# A nanobody against a helical face of acylphosphatase

The site on this acylphosphatase, from a Spirochaetota bacterium, poses a problem of mixed chemistry. Acidic and basic side chains sit directly beside a phenylalanine, an alanine and a leucine on a helical surface. A binder has to cover the hydrophobic groups without stranding the charges next to them.

The target sequence: MPGVRKHLIIRGRVQGVFYRVSFQERAFALDVTGWVKNNYEGSVEAVIEGSEGSIDKLIKWCYHGPRGASVTDVEVKSEEHTGSFNTLSIKHGGW

The starting nanobody: QVQLQESGGGLVQPGGSLRLSCAASGSTSRYSPTGWYRQTPGNQRELVATIFSDGSTDYADSLKGRFTISRENAENTVYLQMNSLKPEDTAIYYCKYYAREGGRFLGSYWGQGTQVTVSS

In silico complex, binder last:
């Protein structure tokens, strides 16, 4: 069954609270691939691919985040599935 | 490499309790996520519970309230406390360890399984 691809922008107090690491761990447990990164303006951005059910569960978690996070918004945009990811990577700024 | 040693299975009466242990050794991190799964003959392994690096937990909906996953950080051991056991909980229980170092996923490892039998 073909997977789905979502592009996320997660806003709030979401940097410096282990959001990206926690995101990655949940993705591993759900067999979700893609990447997650911190943006300059303070949001967390991700692109994720997986089964519809796994993606929905991960997005539901994104509204809560790890302990210490205070999520105010999760923007979700559907994209065309590519199948190009092998894992869920944490991207670092600047390259 | 990571080695996993499961223990704590056995025969128990309905309504009884068991505590399963999954001890990880080798190239391990006490913060790596660990899950418990179970399998009955002819079926795929089903997720029972996961404990994540920050200590948060997630459970299969049907098992919430009866099973508790926990971690002993000093010993690299993850436990599954199973209460109010029913015959339908009879299965082989496996732990799965998600190895990582820094931001890099290194692979996942399964234990050999421990049999839990709930019968009169």
């Amino acid at each position: 069954m073909p997977g789905v691809r979502k592009h996320l922008i997660i806003r709030g107090r979401v940097q410096g609270v282990f959001y990206r690491v926690s995101f990655q761990e949940r993705a591993f447990a759900l067999d979700v691939t893609g990447w997650v990164k911190n943006n300059y303006e303070g949001s967390v951005e991700a692109v994720i691919e997986g089964s519809e059910g796994s993606i929905d569960k991960l997005i539901k978690w994104c509204y809560h985040g790890p302990r210490g996070a205070s999520v105010t918004d999760v923007e979700v945009k559907s994209e065309e599935h590519t199948g190009s990811f092998n894992t869920l990577s944490i991207k670092h700024g600047g390259w | 490499q990571v080695q996993l040693q499961e223990s704590g299975g056995g025969l128990v009466q309905p309504g009884g309790s068991l505590r399963l242990s999954c001890a990880a050794s080798g190239s391990t991190s006490r913060y790596s996520p660990t899950g418990w799964y179970r399998q009955t003959p002819g079926n795929q392994r089903e997720l029972v519970a996961t404990i994540f690096s920050d200590g948060s937990t997630d459970y299969a909906d049907s098992l919430k309230g009866r099973f508790t996953i926990s971690r002993e950080n000093a010993e690299n051991t993850v436990y599954l406390q199973m209460n109010s056991l029913k015959p339908e909980d009879t299965a082989i229980y496996y732990c799965k360890y998600y190895a990582r170092e820094g931001g890099r996923f290194l692979g996942s490892y399964w234990g050999q399984g421990t049999q839990v039998t709930v019968s009169s």

All structures and outcomes here come from a computational model, so they are plausible predictions that no experiment has checked. Residues are numbered sequentially along each chain, with no antibody numbering scheme.

Initially, the nanobody's Pro33 rests on the target's Glu25, and its Phe52 lies across Glu25, Arg26 and Ala29. Binder residues Ser53 and Arg100 make polar contacts with Glu25, Ser56 hydrogen-bonds to Arg26, and Tyr98 and Phe105 meet Phe28. Each candidate is compared with the baseline, the best design up to that point.

1. Ser53 to Lys, in CDR2, is predicted to impair binding. The serine hydrogen-bonds to the target's Glu25 through both backbone and side chain. Lysine offers a complementary charge, yet the model finds no reliable placement for this candidate, perhaps because the side chain is too long for so close an approach.

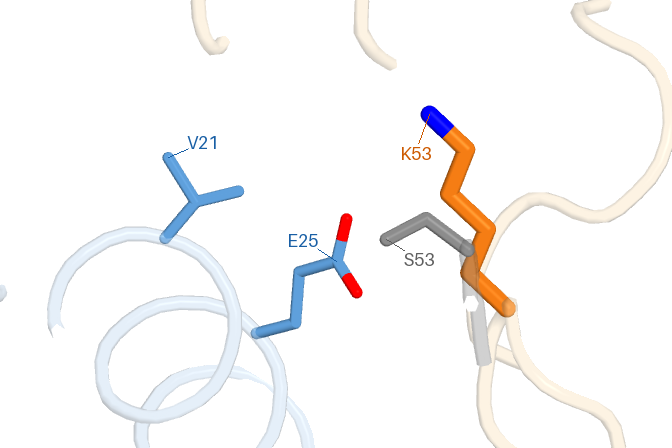
Ser53 to Lys near Val21 and Glu25, with the old side chain gray, the new one orange and target residues blue. These views use one predicted model apiece and draw its polar contacts as dashes; some don't hold up in repeat predictions, and the text doesn't count them.

2. Phe52 to Ile, also in CDR2, ranks lower. The ring spans the target's Glu25, Arg26 and Ala29, and without it the binding mode becomes uncertain. Hydrophobicity alone seems insufficient here.

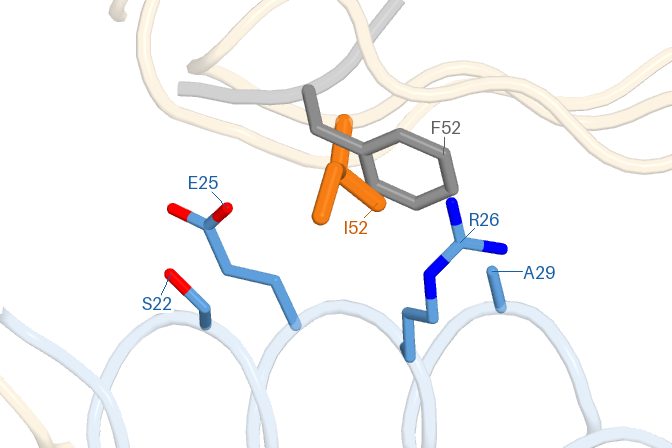
Phe52 to Ile, with the target's Ser22, Glu25, Arg26 and Ala29.

3. Phe52 to Trp leaves the ranking about the same. The indole covers the same target residues, while the binder's Asp58 gains a salt bridge to Arg26 and its Phe105 reaches Gln24 and Glu25. These additions bring no clear benefit, so phenylalanine stays.

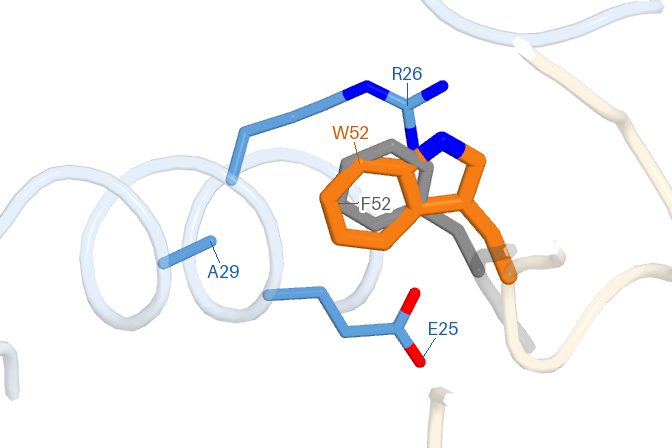
Phe52 to Trp beside the target's Glu25, Arg26 and Ala29.

4. Phe52 to Lys is predicted to weaken binding. The ring's contacts give way to a complex that cannot be modelled with confidence. Taken with isoleucine and tryptophan, this suggests that the stretch from Glu25 to Ala29 on the target needs a broad, flat partner.

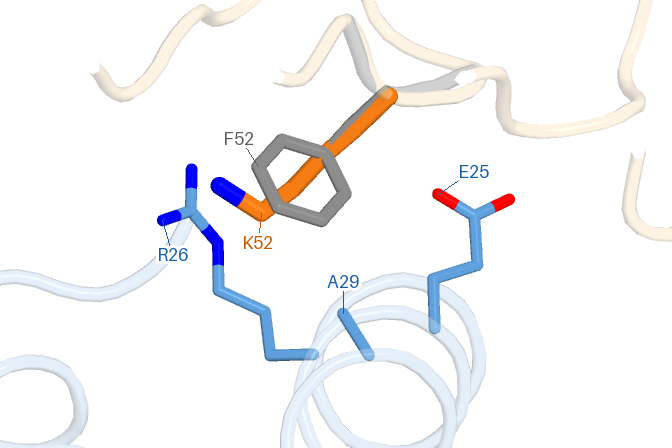
Phe52 to Lys, overlaid on the earlier design's pose, with the target's Glu25, Arg26 and Ala29.

5. With Pro33 to Asp, in CDR1, the candidate ranks lower. Proline lies against the target's Glu25, whereas the aspartate variant has no well-defined position on the target. Repulsion between neighboring carboxylates is a likely cause.

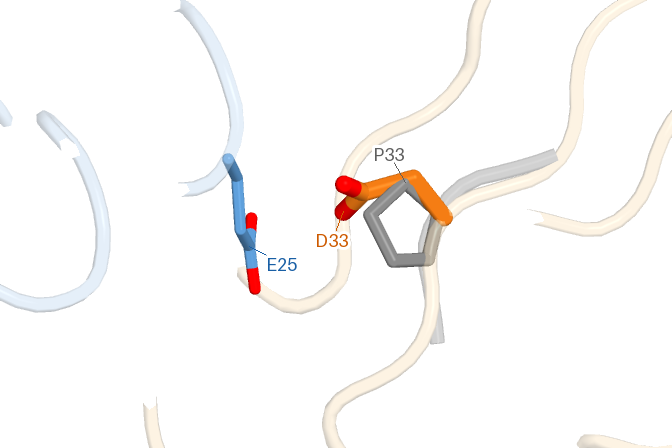
Pro33 to Asp, superimposed on the earlier design's pose, near the target's Glu25.

6. Pro33 to Phe is predicted to improve binding greatly. The ring keeps the contact with the target's Glu25 and extends to Phe28, probably burying nonpolar surface that proline cannot reach. This candidate becomes the baseline.

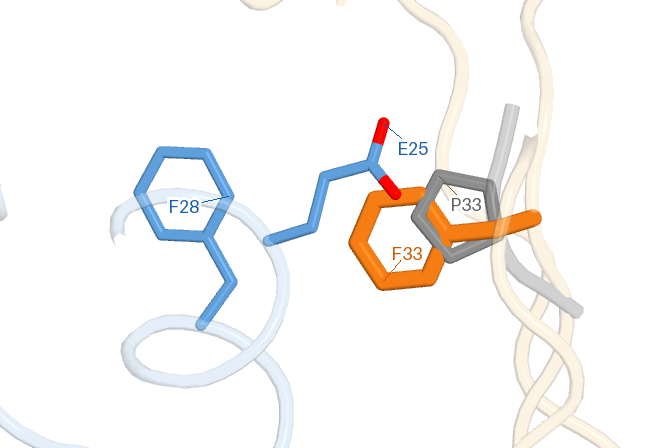
Pro33 to Phe, with the target's Glu25 and Phe28.

7. Tyr98 to Val, in CDR3, ranks far lower. Valine still touches the target's Phe28, but the binder's Phe33 loses Glu25. The binder's Lys96 gains a hydrogen bond to the Phe28 backbone and a salt bridge to the target's Asp31, which apparently cannot make up for the missing ring.

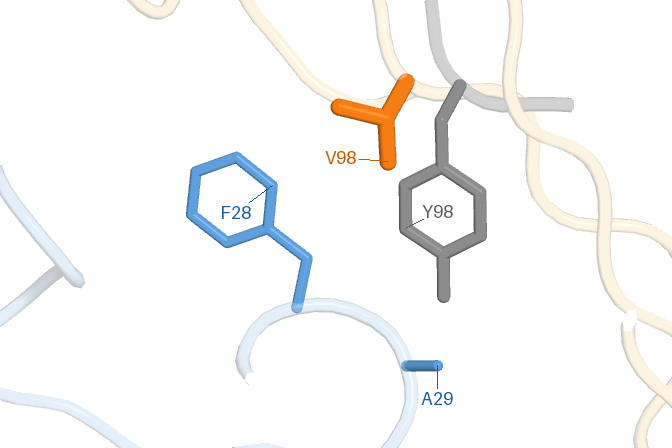
Tyr98 to Val beside the target's Phe28 and Ala29.

8. Phe33 to Tyr is predicted to impair binding. The contact with the target's Glu25 survives, but that with Phe28 is lost. The added hydroxyl may be awkward to accommodate, shifting the ring.

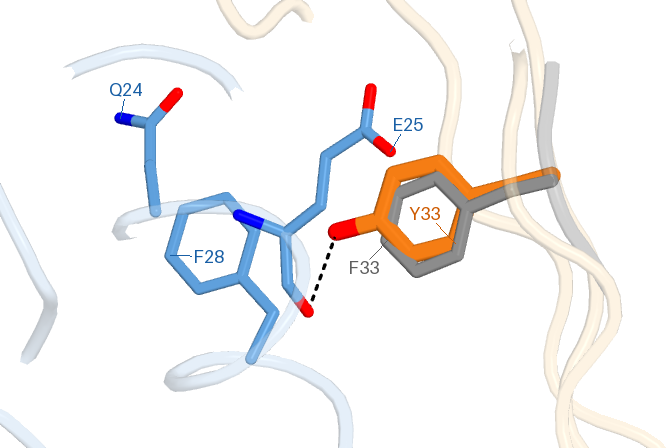
Phe33 to Tyr, with the target's Gln24, Glu25 and Phe28.

9. Tyr98 to Pro puts the candidate below the baseline. Proline stays against the target's Phe28, and the binder's Lys96 again engages Phe28 and the target's Asp31. A small side chain probably covers Phe28 less well than an aromatic ring, though the contacts do not clearly explain why proline costs less than valine.

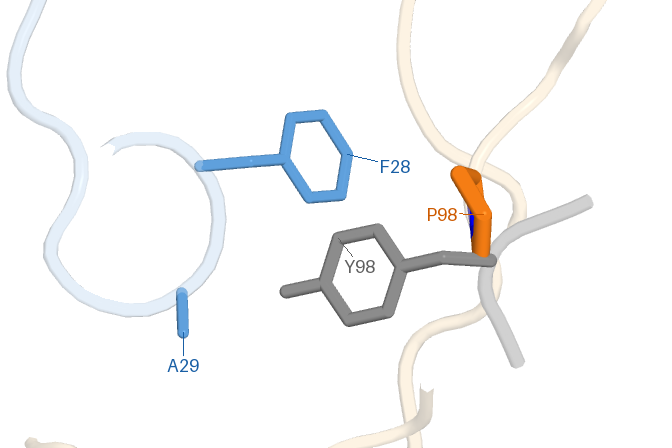
Tyr98 to Pro near the target's Phe28 and Ala29.

10. For Tyr98 to Asn, the prediction is much weaker binding. Where tyrosine sits against the target's Phe28, asparagine only grazes it. A short, polar amide is presumably a poor match for that hydrophobic surface.

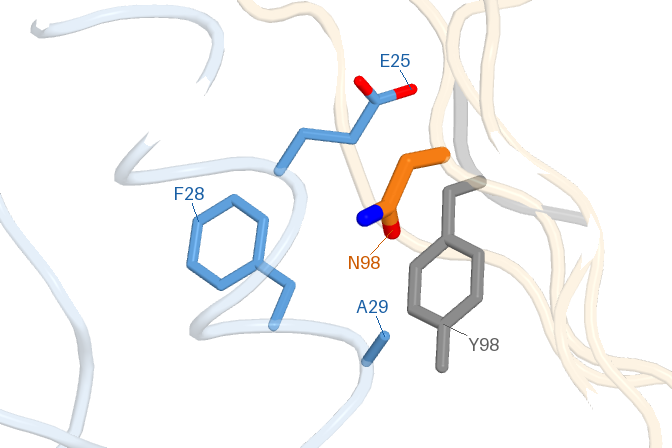
Tyr98 to Asn, with the target's Glu25, Phe28 and Ala29.

11. Ser53 to Asn ranks lower. Although asparagine can donate hydrogen bonds, it loses those that serine makes to the target's Glu25 and is left at the edge of contact. A new hydrogen bond from the binder's Tyr98 to the Phe28 backbone does not rescue the candidate.

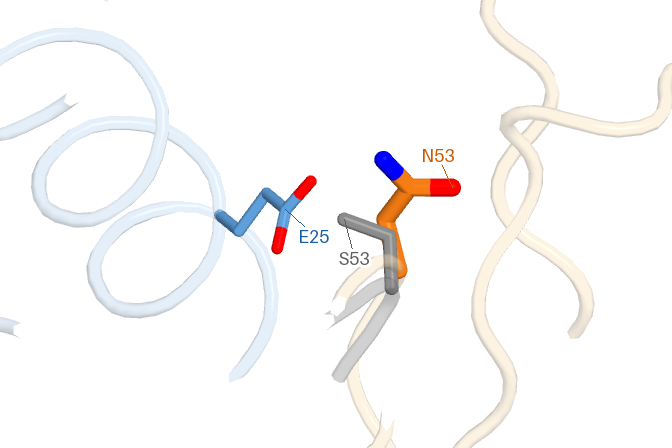
Ser53 to Asn beside the target's Glu25.

12. Thr50 to Trp, in CDR2, is predicted to impair binding. Threonine hardly reaches the target's Ala29, while tryptophan sits directly against it. The contacts do not explain the decline, although so large a ring could crowd its neighbors.

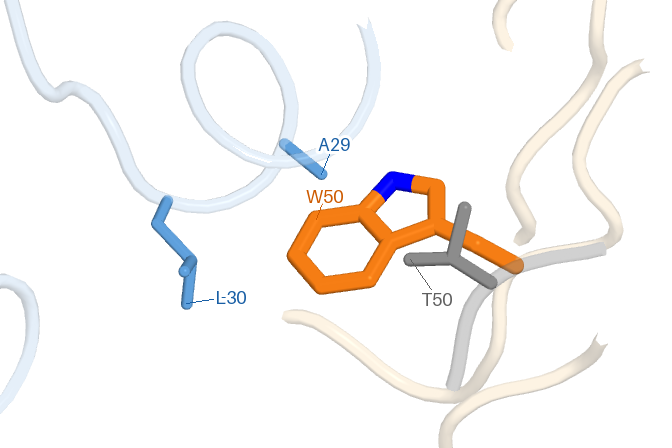
Thr50 to Trp, with the target's Ala29 and Leu30.

13. Phe33 to Ile drops the candidate far down the ranking. Like tyrosine, isoleucine retains the target's Glu25 and gives up Phe28. The larger penalty may reflect the loss of a flat aromatic face as well.

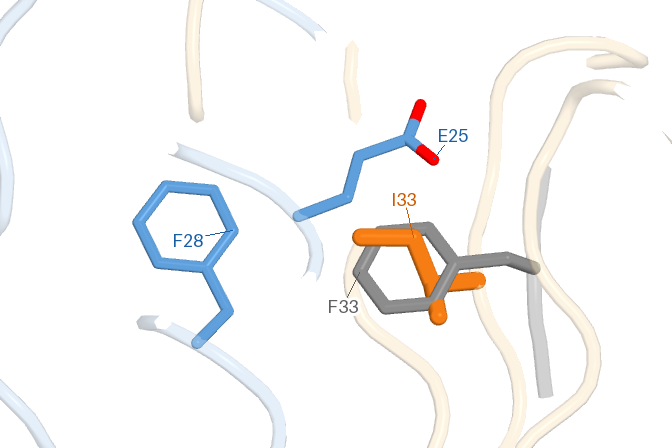
Phe33 to Ile near the target's Glu25 and Phe28.

14. Tyr31 to Asp, in the binder's CDR1, has little effect on predicted binding. Both side chains only brush the target's Glu25, so the position is probably too peripheral for the new charge to matter. The baseline keeps tyrosine.

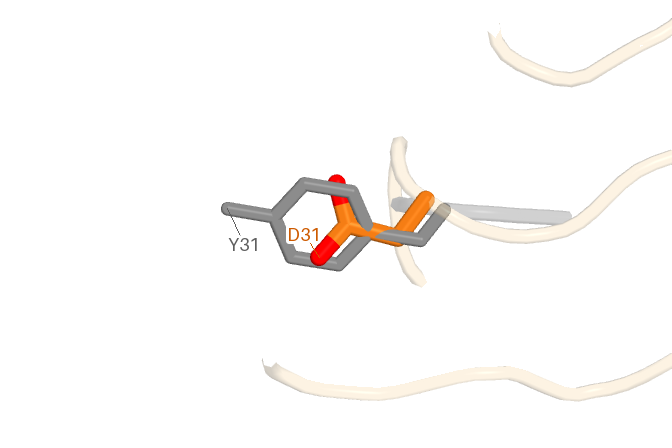
Tyr31 to Asp on the binder, with no target residue close enough to be drawn.

15. Ser53 to Arg ranks lower. Arginine forms no salt bridge with the target's Glu25 and scarcely contacts it, while the serine's hydrogen bonds disappear. As with lysine and asparagine, a larger side chain seems unable to reproduce the close geometry.

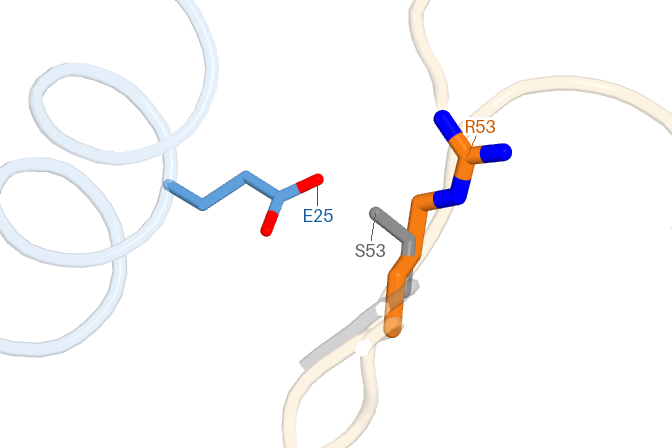
Ser53 to Arg beside the target's Glu25.

16. Tyr98 to Phe brings a large predicted improvement in binding. The ring now contacts the target's Ala29 as well as Phe28, and the binder's framework residue Leu47 meets Leu30. Removing the hydroxyl plausibly lets these nonpolar surfaces settle together without burying a polar group. The mutation joins Phe33 in the baseline.

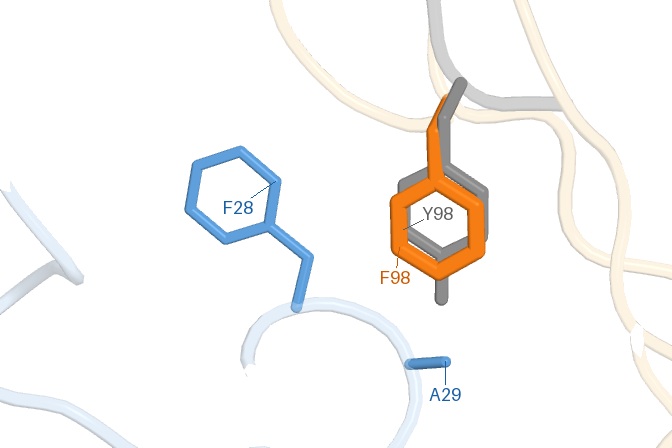
Tyr98 to Phe, with the target's Phe28 and Ala29.

17. Asp58 to Glu, in CDR2, ranks about level with the baseline. Aspartate forms a salt bridge with the target's Lys57. The longer glutamate instead pairs with Arg26 and hydrogen-bonds to the target's Trp61. The exchange looks roughly even, and aspartate is retained.

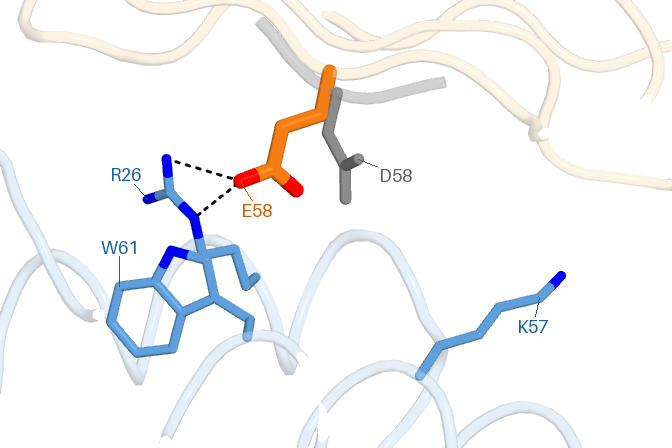
Asp58 to Glu among the target's Arg26, Lys57 and Trp61.

18. Arg100 to Tyr, in CDR3, is predicted to improve binding. Tyrosine gives up the salt bridge to the target's Glu25 but still lies against that residue and hydrogen-bonds to Gln24. It also reaches Phe28, which the binder's Phe33 now leaves. A ring with a polar tip may suit this boundary between polar and hydrophobic surface better than a charge does. The mutation is carried forward.

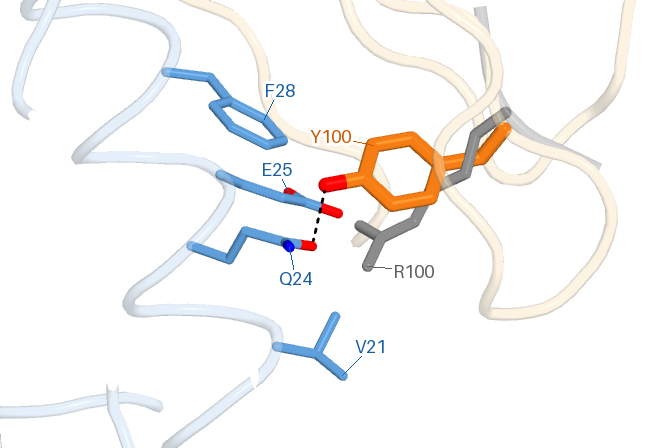
Arg100 to Tyr, with the target's Val21, Gln24, Glu25 and Phe28.

19. Phe98 to Tyr, restoring the original residue, ranks far lower. Either ring contacts the target's Phe28, and the binder's Phe52 gains Ala29. However, the framework loses both the hydrogen bond from Tyr37 to the Ala29 backbone and the contact of Leu47 with Leu30. This supports the idea that the hydroxyl keeps the framework from seating closely.

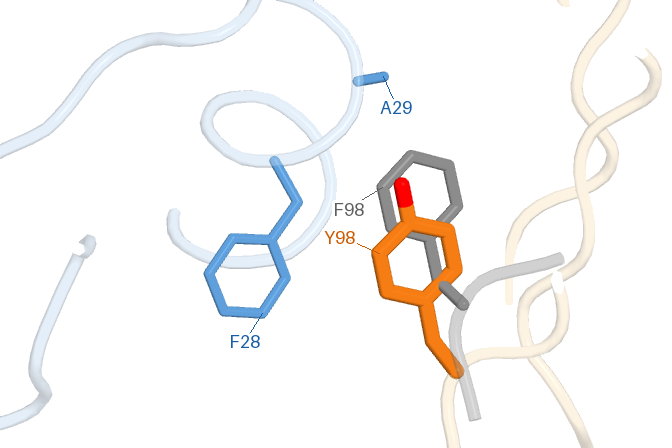
Phe98 to Tyr beside the target's Phe28 and Ala29.

The best design is candidate 18, which combines Pro33 to Phe, Tyr98 to Phe and Arg100 to Tyr. It ranks far higher than the starting nanobody, and its interface is predicted with confidence.

The final sequence: QVQLQESGGGLVQPGGSLRLSCAASGSTSRYSFTGWYRQTPGNQRELVATIFSDGSTDYADSLKGRFTISRENAENTVYLQMNSLKPEDTAIYYCKYFAYEGGRFLGSYWGQGTQVTVSS

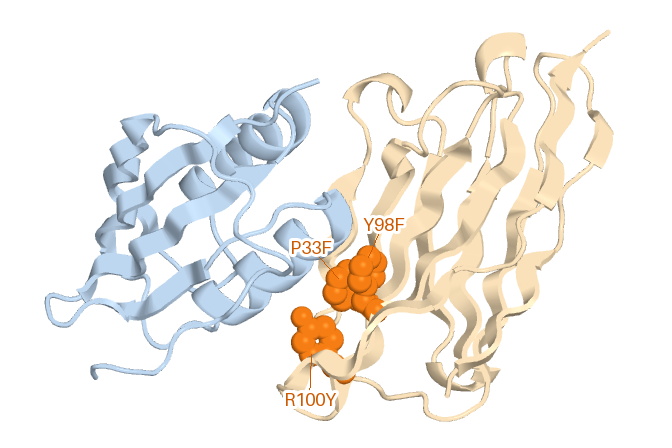
The whole final complex, with the target pale blue, the binder pale orange and the side chains that differ from the start as orange spheres.

For this target, the predictions favor aromatic cover over Phe28 and the adjoining Glu25. On the binder, that means phenylalanine at 33 against Glu25, phenylalanine at 98 and 105 against Phe28, and tyrosine at 100 spanning both while hydrogen-bonding to Gln24. Position 52 needs a broad ring over Glu25 and Arg26, and either phenylalanine or tryptophan serves. Framework residues Tyr37 and Leu47 complete the cover at the target's Ala29 and Leu30.

The favored polar contacts are a small serine at binder position 53 for Glu25 and an acid at 58 for Lys57 or Arg26. The final model also has Ser56 bonded to Arg26, and the binder's Asp61 and Tyr59 backbone engaging Lys57, though none of these was varied.

The predictions argue against a hydroxyl on the ring at 33 or 98, non-aromatic replacements at 33, 52 or 98, tryptophan at 50, and larger side chains at 53, even those whose charge complements Glu25.